The target is DNA ligase-1 from Bacillales, possibly a single domain of it: MFVKPMLMTEHAQPFDDDNYIFEPLIDGHRLQLSFIHSKPKLYTKHCNDVTRQYPELHNVPLREPADVLLDGEVAYVNPDSGVFDYRVLQERYRIKKEPTIREAKRTNPIIFFVFDLLYYNGLDMRKQPLLERKRLLNMVLEDNAYFKKMQYVEREGSALFDLVKSSELEGVACKRKDSIYMEGKQEDWMQVLNREYKHLAM

The starting binder is a nanobody, numbered sequentially along its chain: QVQLQESGGGLVQAGGSLRLSCAASGTLFILLAFGWYRQAPGKERELVAGITSSGSTNYADSVKSRFTISRDNAKNTVYLQMNSLKPEDTAVYYCAAGLRILLRYNYWGQGTQVTVSS

The two are predicted to dock like this:
Amino acid sequence: MFVKPMLMTEHAQPFDDDNYIFEPLIDGHRLQLSFIHSKPKLYTKHCNDVTRQYPELHNVPLREPADVLLDGEVAYVNPDSGVFDYRVLQERYRIKKEPTIREAKRTNPIIFFVFDLLYYNGLDMRKQPLLERKRLLNMVLEDNAYFKKMQYVEREGSALFDLVKSSELEGVACKRKDSIYMEGKQEDWMQVLNREYKHLAM
Amino acid sequence: QVQLQESGGGLVQAGGSLRLSCAASGTLFILLAFGWYRQAPGKERELVAGITSSGSTNYADSVKSRFTISRDNAKNTVYLQMNSLKPEDTAVYYCAAGLRILLRYNYWGQGTQVTVSS
């Protein structure tokens, strides 16, 4: 199962607003994980099947068996420096042969940072408000070495942006609490970029 | 900015106990993971105990079962309860913090001295 992703518009400055939640941006690529009848399928935002490239994501850590469509960002974090390295992530994406994929998992494991739940046990969650989707996501998915639910704060976007800057992260996602999930760029989801962030792929 | 202030260090006899505190100022304490590190003279700084934002803990083998890390989100404070102290626990103890999505700590306290006499 794949749906066209909701995308963020740009916003110039951090802000505080009770109608929003705020999340750190992850320097990786967008990923949807479909887990239906215990069958994992992984898709880029362009619907490219990357299921074979990320075997560490095939065992979804659900509290109980369920059918889900998860939305998030996959990334590589260097274990020595703690820095996101998009070049290593790109290498994982390009590897197609099974022995090489298995070795790359061992040497360069990725993390899926999950921020949304779009489908749950026959229910299309996209028409539900974002906070309701977040509540259900927290109830059904557990964190492990490869799956981490994205933490967020309500209202305090400026404080999160300051923390993001001092942590040398890419920026902040600003999402309306009541937003429904719709394809393409939507004004309900915005990003505020840290202009001092250095992309290693450059 | 996150600022960290350690307290509760001092001189204690072997077999004794101390409780270290780390007060965090700034916002968003609930998003942070914390660690206690120690550094003895002439040695590298080592992780002693860690606690995630959700409260999961980990310990160095040398302190397992003797030390307990905890957090109080209402008081923005992290604790290290140190029991059955040994002379080899003598070090400067540092509180560290960072966002869970990073594999590193990027905020550090000034440290508090713990001295265990025999």

Every structure and outcome here is computed by a model rather than measured in an experiment.

## Variant 1: Arg104

Binder Arg104 hydrogen-bonds to the backbone of target Ser81 and rests against Gly82. What is the binding outcome of Arg104 to Gly?

Prediction: A reduction. Glycine makes no lasting contact, and probably loosens the CDR3 loop too. The starting design remains the template, the best design so far, on which each variant is built.

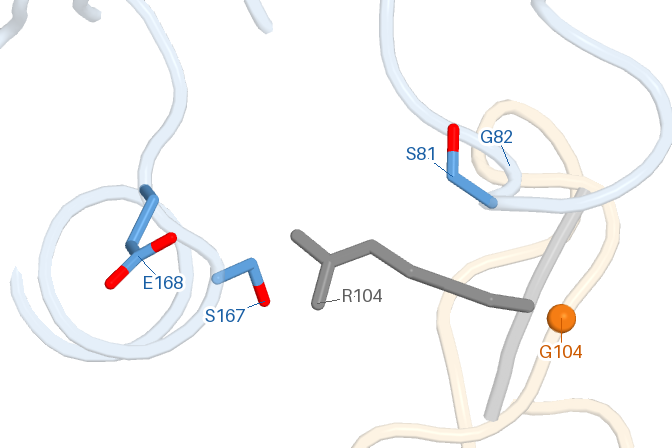
Arg104 to Gly, with the old side chain gray, the new residue orange, and target Ser81, Gly82, Ser167 and Glu168 blue. In every panel, a dashed line is a polar contact in that particular model; the description keeps to bonds found in a majority of the models.

## Variant 2: Leu99, Ile101, Leu102

Binder Leu99 touches target Leu163, Ile101 sits among target Pro24, Ile26, Phe113 and Leu169, and Leu102 also meets Leu169. Do Leu99 to Asp, Ile101 to Val and Leu102 to Ile make the binder stick better?

Prediction: No, they make binding far worse. The model cannot place the binder reliably. A charge among hydrophobic residues is a plausible cause, though the substitutions cannot be separated.

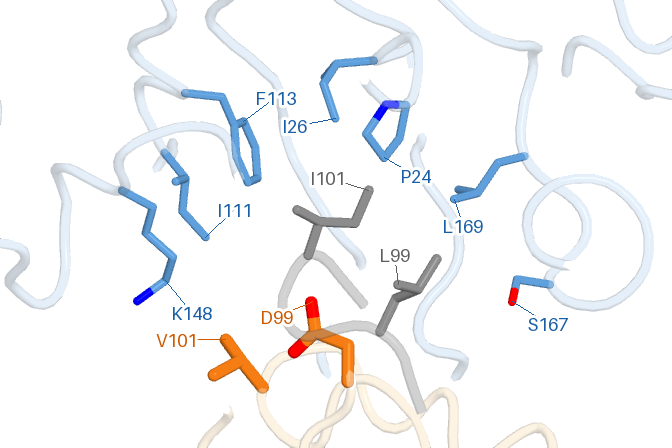
Leu99 to Asp and Ile101 to Val, overlaid on the template's pose near target Pro24, Ile26, Phe113 and Leu169.

## Variant 3: Leu102

Binder Leu102 leans on target Leu169. Relative to the template, is the Leu102 to Ser variant a tighter or a looser binder?

Prediction: Neither; affinity is about the same. Serine only grazes target Val77, Gly82 and Leu169, and binder Asn106 loses its hydrogen bond to target Ser167. Leucine's bulk seems dispensable in this template, which stays unchanged.

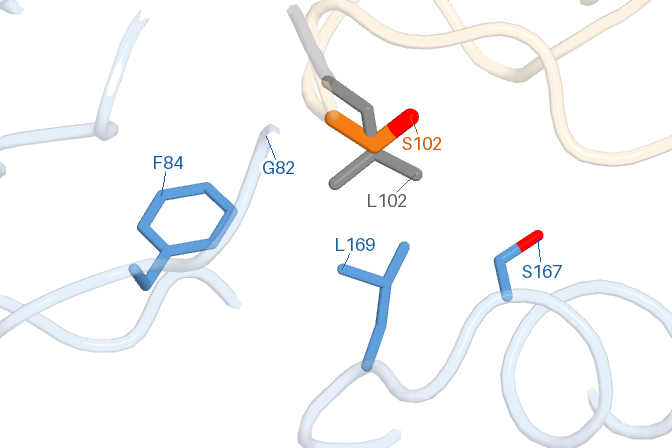
Leu102 to Ser beside target Gly82, Phe84, Ser167 and Leu169.

## Variant 4: Leu28, Leu31, Leu32

In CDR1, Leu28 contacts target Val153, Glu156, Ala159, Leu160 and Leu163. Binder Leu31 meets target Gln151 and Val153, while Leu32 brushes Leu163. With Leu28 to Ile, Leu31 to Ile and Leu32 to Phe, would binding suffer?

Prediction: Yes, it would. Phe32 settles against target Leu163, but Ile28 loses Glu156 and Leu163, and Ile31 loses Gln151. Isoleucine branches nearer the backbone, which may limit its reach.

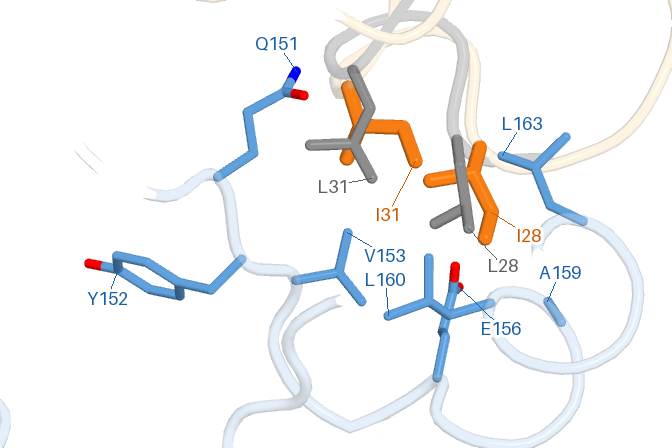
Leu28 to Ile and Leu31 to Ile near target Gln151, Val153, Glu156 and Leu163.

## Variant 5: Ser53

In CDR2, Ser53 hydrogen-bonds to target Gln151. Is Ser53 to Met neutral for binding?

Prediction: No, it is detrimental. Methionine touches Gln151 without the hydrogen bond, suggesting that this amide prefers a hydroxyl partner.

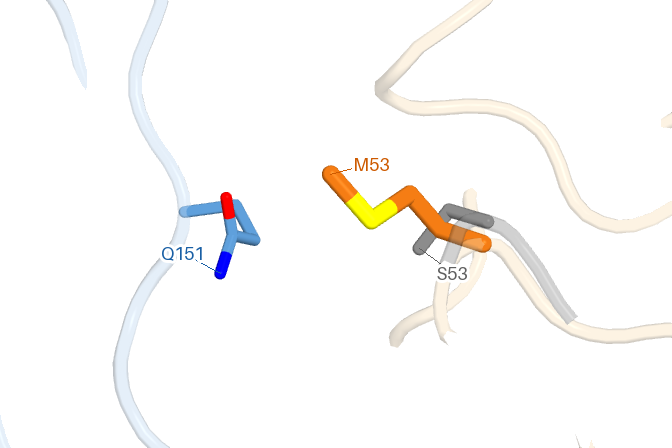
Ser53 to Met beside target Gln151.

## Variant 6: Leu99

Binder Leu99 lies against Leu163 on a target helix. What does Leu99 to Tyr do to binding?

Prediction: A large reduction. No dependable pose emerges, so contacts cannot explain it. The ring may be too bulky for leucine's space.

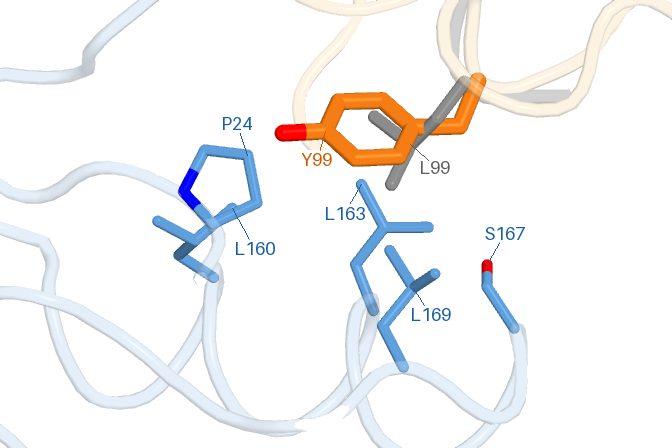
Leu99 to Tyr near target Pro24, Leu160, Leu163 and Leu169.

## Variant 7: Ile101

Binder Ile101 nestles among target Pro24, Ile26, Phe113 and Leu169. Does Ile101 to Leu make the binder stick better?

Prediction: No, binding stays roughly where it was. Leucine keeps those partners and adds target Phe84, while binder Asn106 loses its bond to target Ser167. This hydrophobic pocket apparently accepts either isomer. The template keeps isoleucine.

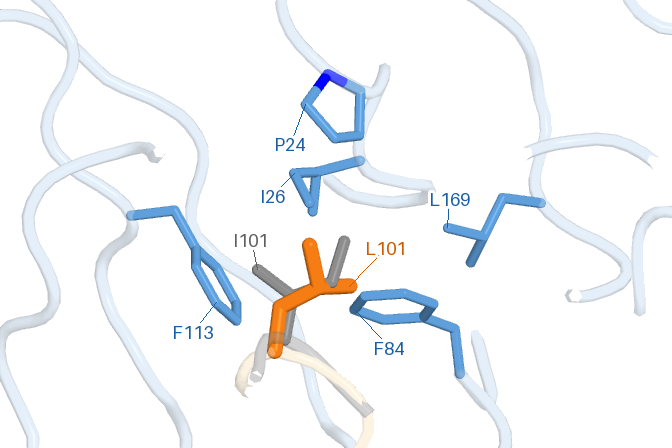
Ile101 to Leu among target Pro24, Ile26, Phe84, Phe113 and Leu169.

## Variant 8: Leu103

Binder Leu103 touches Val77 and Pro79 in a target loop. Is the Leu103 to Arg variant tighter or looser than the template?

Prediction: Tighter. Arginine contacts target Val77 and Gly82 and forms a backbone-to-backbone hydrogen bond with Gly82. That pairing may outweigh the lost bond between binder Asn106 and target Ser167. Arg103 joins the template.

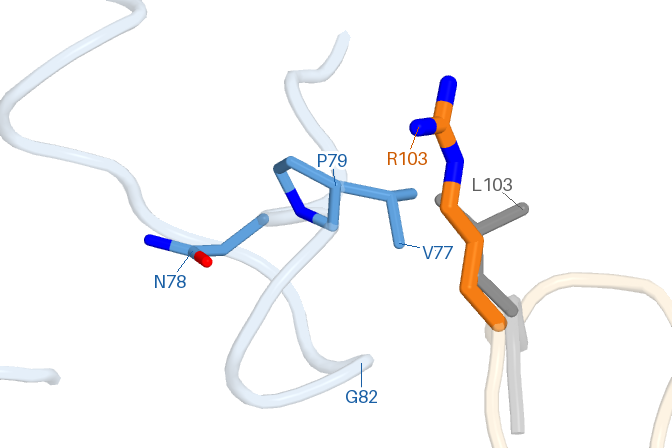
Leu103 to Arg beside target Val77, Pro79 and Gly82.

## Variant 9: Ile30, Arg100

Binder Ile30 skims target Gln151, and Arg100 forms a salt bridge with target Asp143. With Ile30 to Ser and Arg100 to Ala, would binding suffer?

Prediction: No, it would actually improve. Ser30 just brushes target Val153 and Ala100 has no consistent partner, so the contacts do not explain the gain. Both substitutions are carried forward.

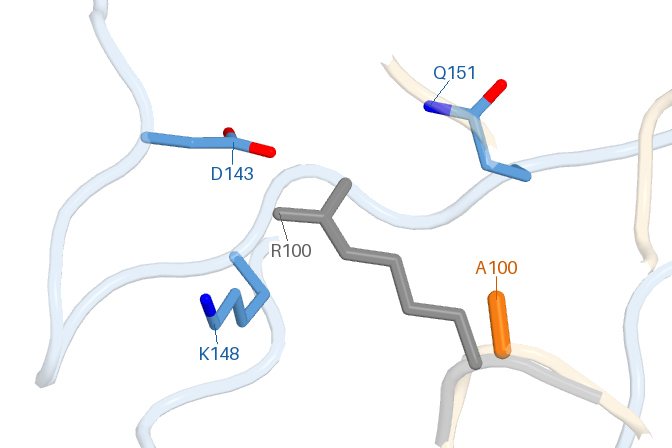
Arg100 to Ala near target Asp143, Lys148 and Gln151.

## Variant 10: Ala33, Ser56, Tyr107

Binder Tyr107 rests on target Leu163 and Ser166, hydrogen-bonding to the latter; binder Ala33 and Ser56 have no regular target contact. Are Ala33 to Asn, Ser56 to Ile and Tyr107 to His together neutral?

Prediction: No, they are beneficial. His107 keeps only Leu163, and Asn33 and Ile56 gain no partners. However, hydrogen bonds return between binder Ser53 and target Gln151, and between binder Asn106 and the target's Ser166 backbone, perhaps reflecting better seating. All three enter the template, with no way to credit one.

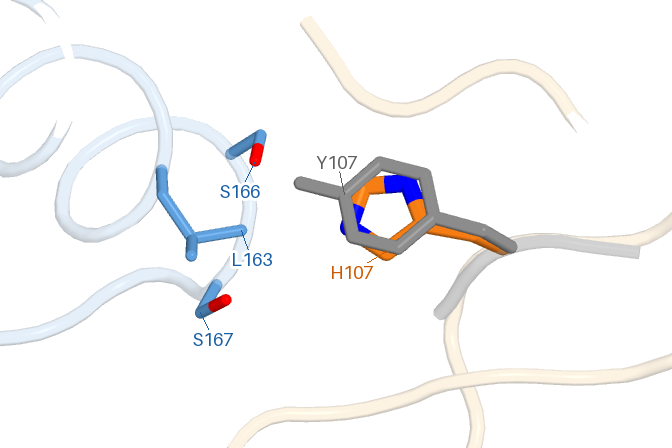
Tyr107 to His beside target Leu163, Ser166 and Ser167.

## Variant 11: Ala100, Leu102, Arg104

Binder Ala100 now grazes target Gln151, and Leu102 covers target Val83, Phe84 and Leu169. Binder Arg104 touches target Val83, hydrogen-bonds to the Ser167 backbone and forms a salt bridge with Glu168. What is the outcome of Ala100 to Thr, Leu102 to Phe and Arg104 to Trp?

Prediction: A large reduction in binding. Thr100 hydrogen-bonds to target Gln151, but Phe102 leaves Val83 and Phe84, and Trp104 moves to target Pro79. The lost packing and salt bridge probably outweigh the new contacts.

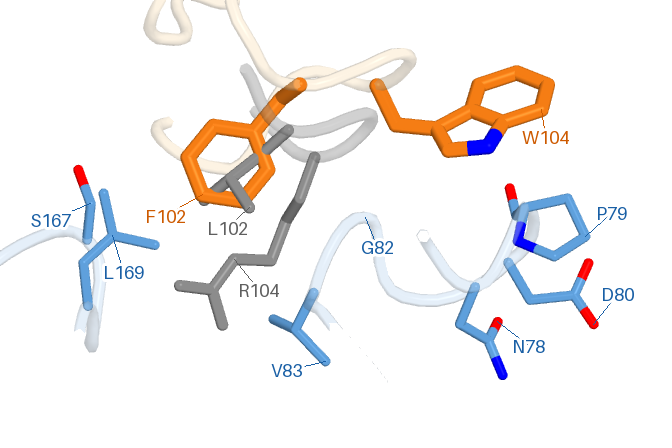
Leu102 to Phe and Arg104 to Trp near target Pro79, Val83, Ser167 and Leu169.

## Variant 12: Ser53, Leu102

Binder Ser53 bonds to target Gln151, while Leu102 contacts target Val83, Phe84 and Leu169. Do Ser53 to Lys and Leu102 to Gln improve the binder's grip?

Prediction: No, they make binding worse. Lys53, like methionine earlier, touches Gln151 without a hydrogen bond. Gln102 keeps Leu169 and bonds to the target's Ser167 backbone, but binder Arg103 loses its bond to target Gly82. Either substitution could be responsible.

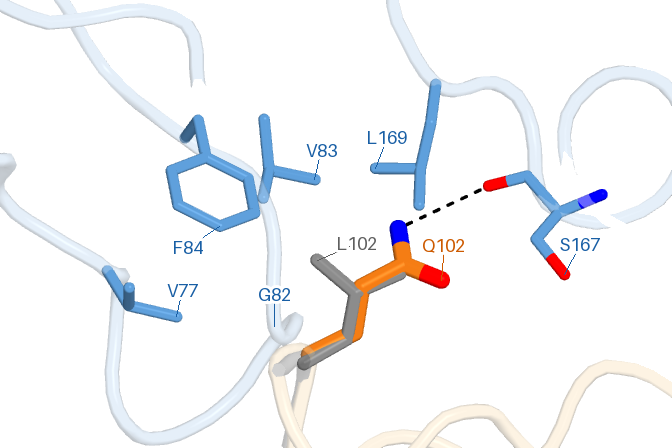
Leu102 to Gln beside target Val83, Phe84, Ser167 and Leu169.

## Variant 13: Ala100

Binder Ala100 makes glancing contact with target Gln151. Is the Ala100 to Val variant tighter or looser than the template?

Prediction: Looser. Valine's contact is equally faint, leaving the drop unexplained. Its branching might disturb the loop's shape.

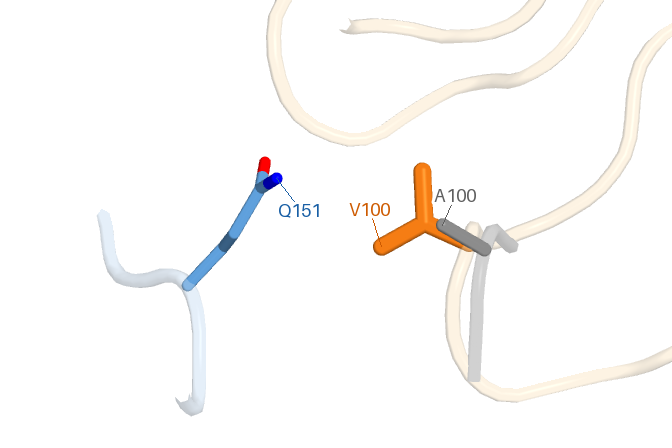
Ala100 to Val beside target Gln151.

## Variant 14: Ile101, Arg103

Binder Ile101 sits among target Pro24, Ile26, Phe84, Phe113 and Leu169, while Arg103 holds target Val77 and Gly82. Would binding suffer with Ile101 to Val and Arg103 to Gln?

Prediction: Yes, it would. Val101 trades target Leu169 for Met150, and Gln103 keeps Val77 and the backbone bond but no longer packs against Gly82. The shorter side chains may fit less snugly.

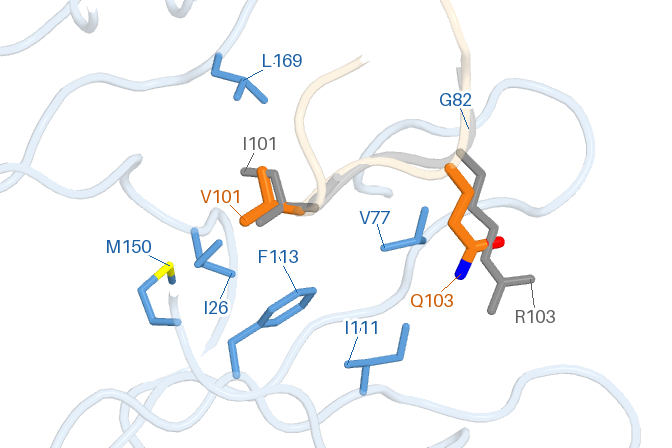
Ile101 to Val and Arg103 to Gln near target Val77, Gly82, Met150 and Leu169.

## Variant 15: Leu28, Ile101, His107

Binder Leu28 and His107 both reach target Leu163, and Ile101 fills the hydrophobic pocket. Are Leu28 to Val, Ile101 to Gly and His107 to Phe neutral for binding?

Prediction: No, they are strongly detrimental. Phe107 adds target Ser166, but Val28 loses Leu163 and Gly101 scarcely reaches target Val77 and Phe113. Removing the pocket's side chain likely contributes, though that effect is not isolated.

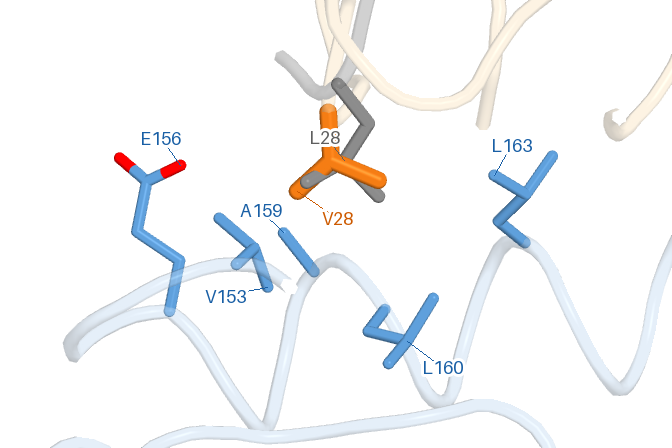
Leu28 to Val beside target Val153, Ala159, Leu160 and Leu163.

## Variant 16: Leu102

Binder Leu102 spans target Val83, Phe84 and Leu169. What is the binding outcome of Leu102 to Tyr?

Prediction: A reduction. Tyrosine exchanges those partners for target Ser167, while binder Ile101 loses target Leu169 and Arg103 loses target Gly82. The ring appears to displace its neighbors.

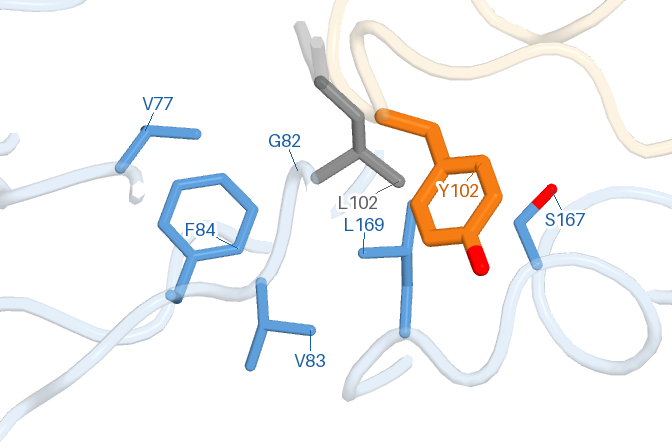
Leu102 to Tyr near target Gly82, Val83, Phe84, Ser167 and Leu169.

## Variant 17: Leu31, Leu102, Arg104

Binder Leu31 lies along target Gln151, Tyr152 and Val153. Binder Leu102 meets target Val83, Phe84 and Leu169, and Arg104 pairs with target Glu168. Do Leu31 to Ile, Leu102 to Ile and Arg104 to Ser make the binder stick better?

Prediction: No, binding gets worse. Ile31 loses Tyr152, Ile102 retains only Leu169, and Ser104 merely brushes target Ser81 and Gly82. Thinner packing and the missing salt bridge may both matter.

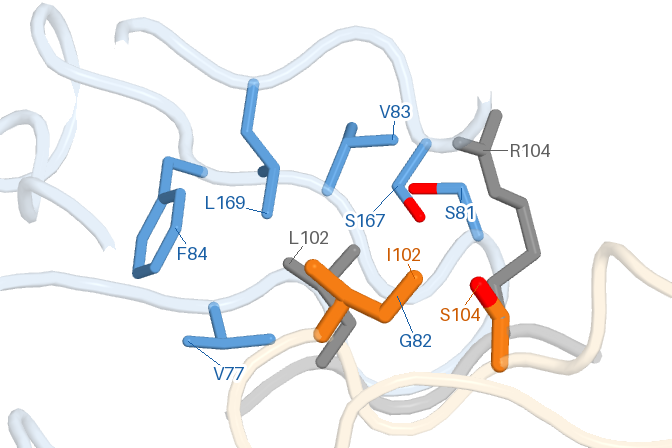
Leu102 to Ile and Arg104 to Ser near target Ser81, Gly82, Val83 and Leu169.

## Variant 18: Leu32, Leu102

Binder Leu32 lightly touches target Leu163, and Leu102 rests on target Val83, Phe84 and Leu169. With Leu32 to Trp and Leu102 to Val, would binding suffer?

Prediction: Yes, severely. Trp32 presses on Leu163, but Val102 keeps only Leu169, and binder Arg103 releases target Gly82. Extra bulk in CDR1 and shorter reach in CDR3 may together shift the binder.

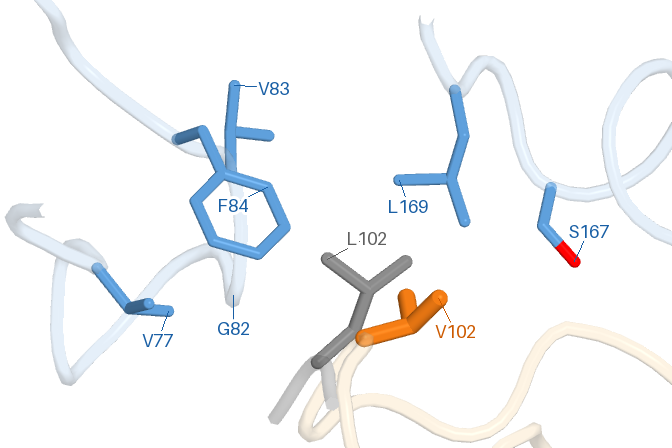
Leu102 to Val beside target Gly82, Val83, Phe84 and Leu169.

## What the predictions favor

Variant 10 is the best design overall, predicted to bind far better than the start. It carries Ile30 to Ser, Ala33 to Asn, Ser56 to Ile, Arg100 to Ala, Leu103 to Arg and Tyr107 to His.

Its sequence is: QVQLQESGGGLVQAGGSLRLSCAASGTLFSLLNFGWYRQAPGKERELVAGITSSGITNYADSVKSRFTISRDNAKNTVYLQMNSLKPEDTAVYYCAAGLAILRRYNHWGQGTQVTVSS

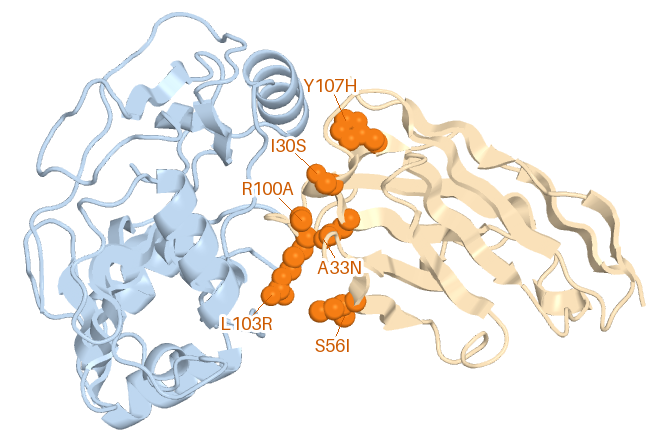
The final complex, with the target pale blue, the binder pale orange and the substituted side chains as orange spheres.

The predictions favor a core of medium-sized aliphatic side chains. Binder Leu28 and Leu99 meet the target helix at Leu163, Leu31 lies beside target Val153, and isoleucine or leucine at binder position 101 fills the pocket around target Phe113. Binder Leu102 is replaceable by serine early on, but once it covers target Val83 and Phe84, every variant changing it fares worse.

Around that core, they favor well-placed polar contacts: a small hydroxyl at binder position 53 for target Gln151, Arg103 pairing backbones with target Gly82, and Arg104 reaching target Glu168. Binder position 100 does well as alanine, without its salt bridge.

The changes to avoid are tyrosine at binder positions 99 or 102, valine at 100, long side chains at 53 and removing the arginine at 104. Combined substitutions also argue, less directly, against a charge at 99, shrinking 101, or replacing Leu28 and Leu31 with residues that branch nearer the backbone.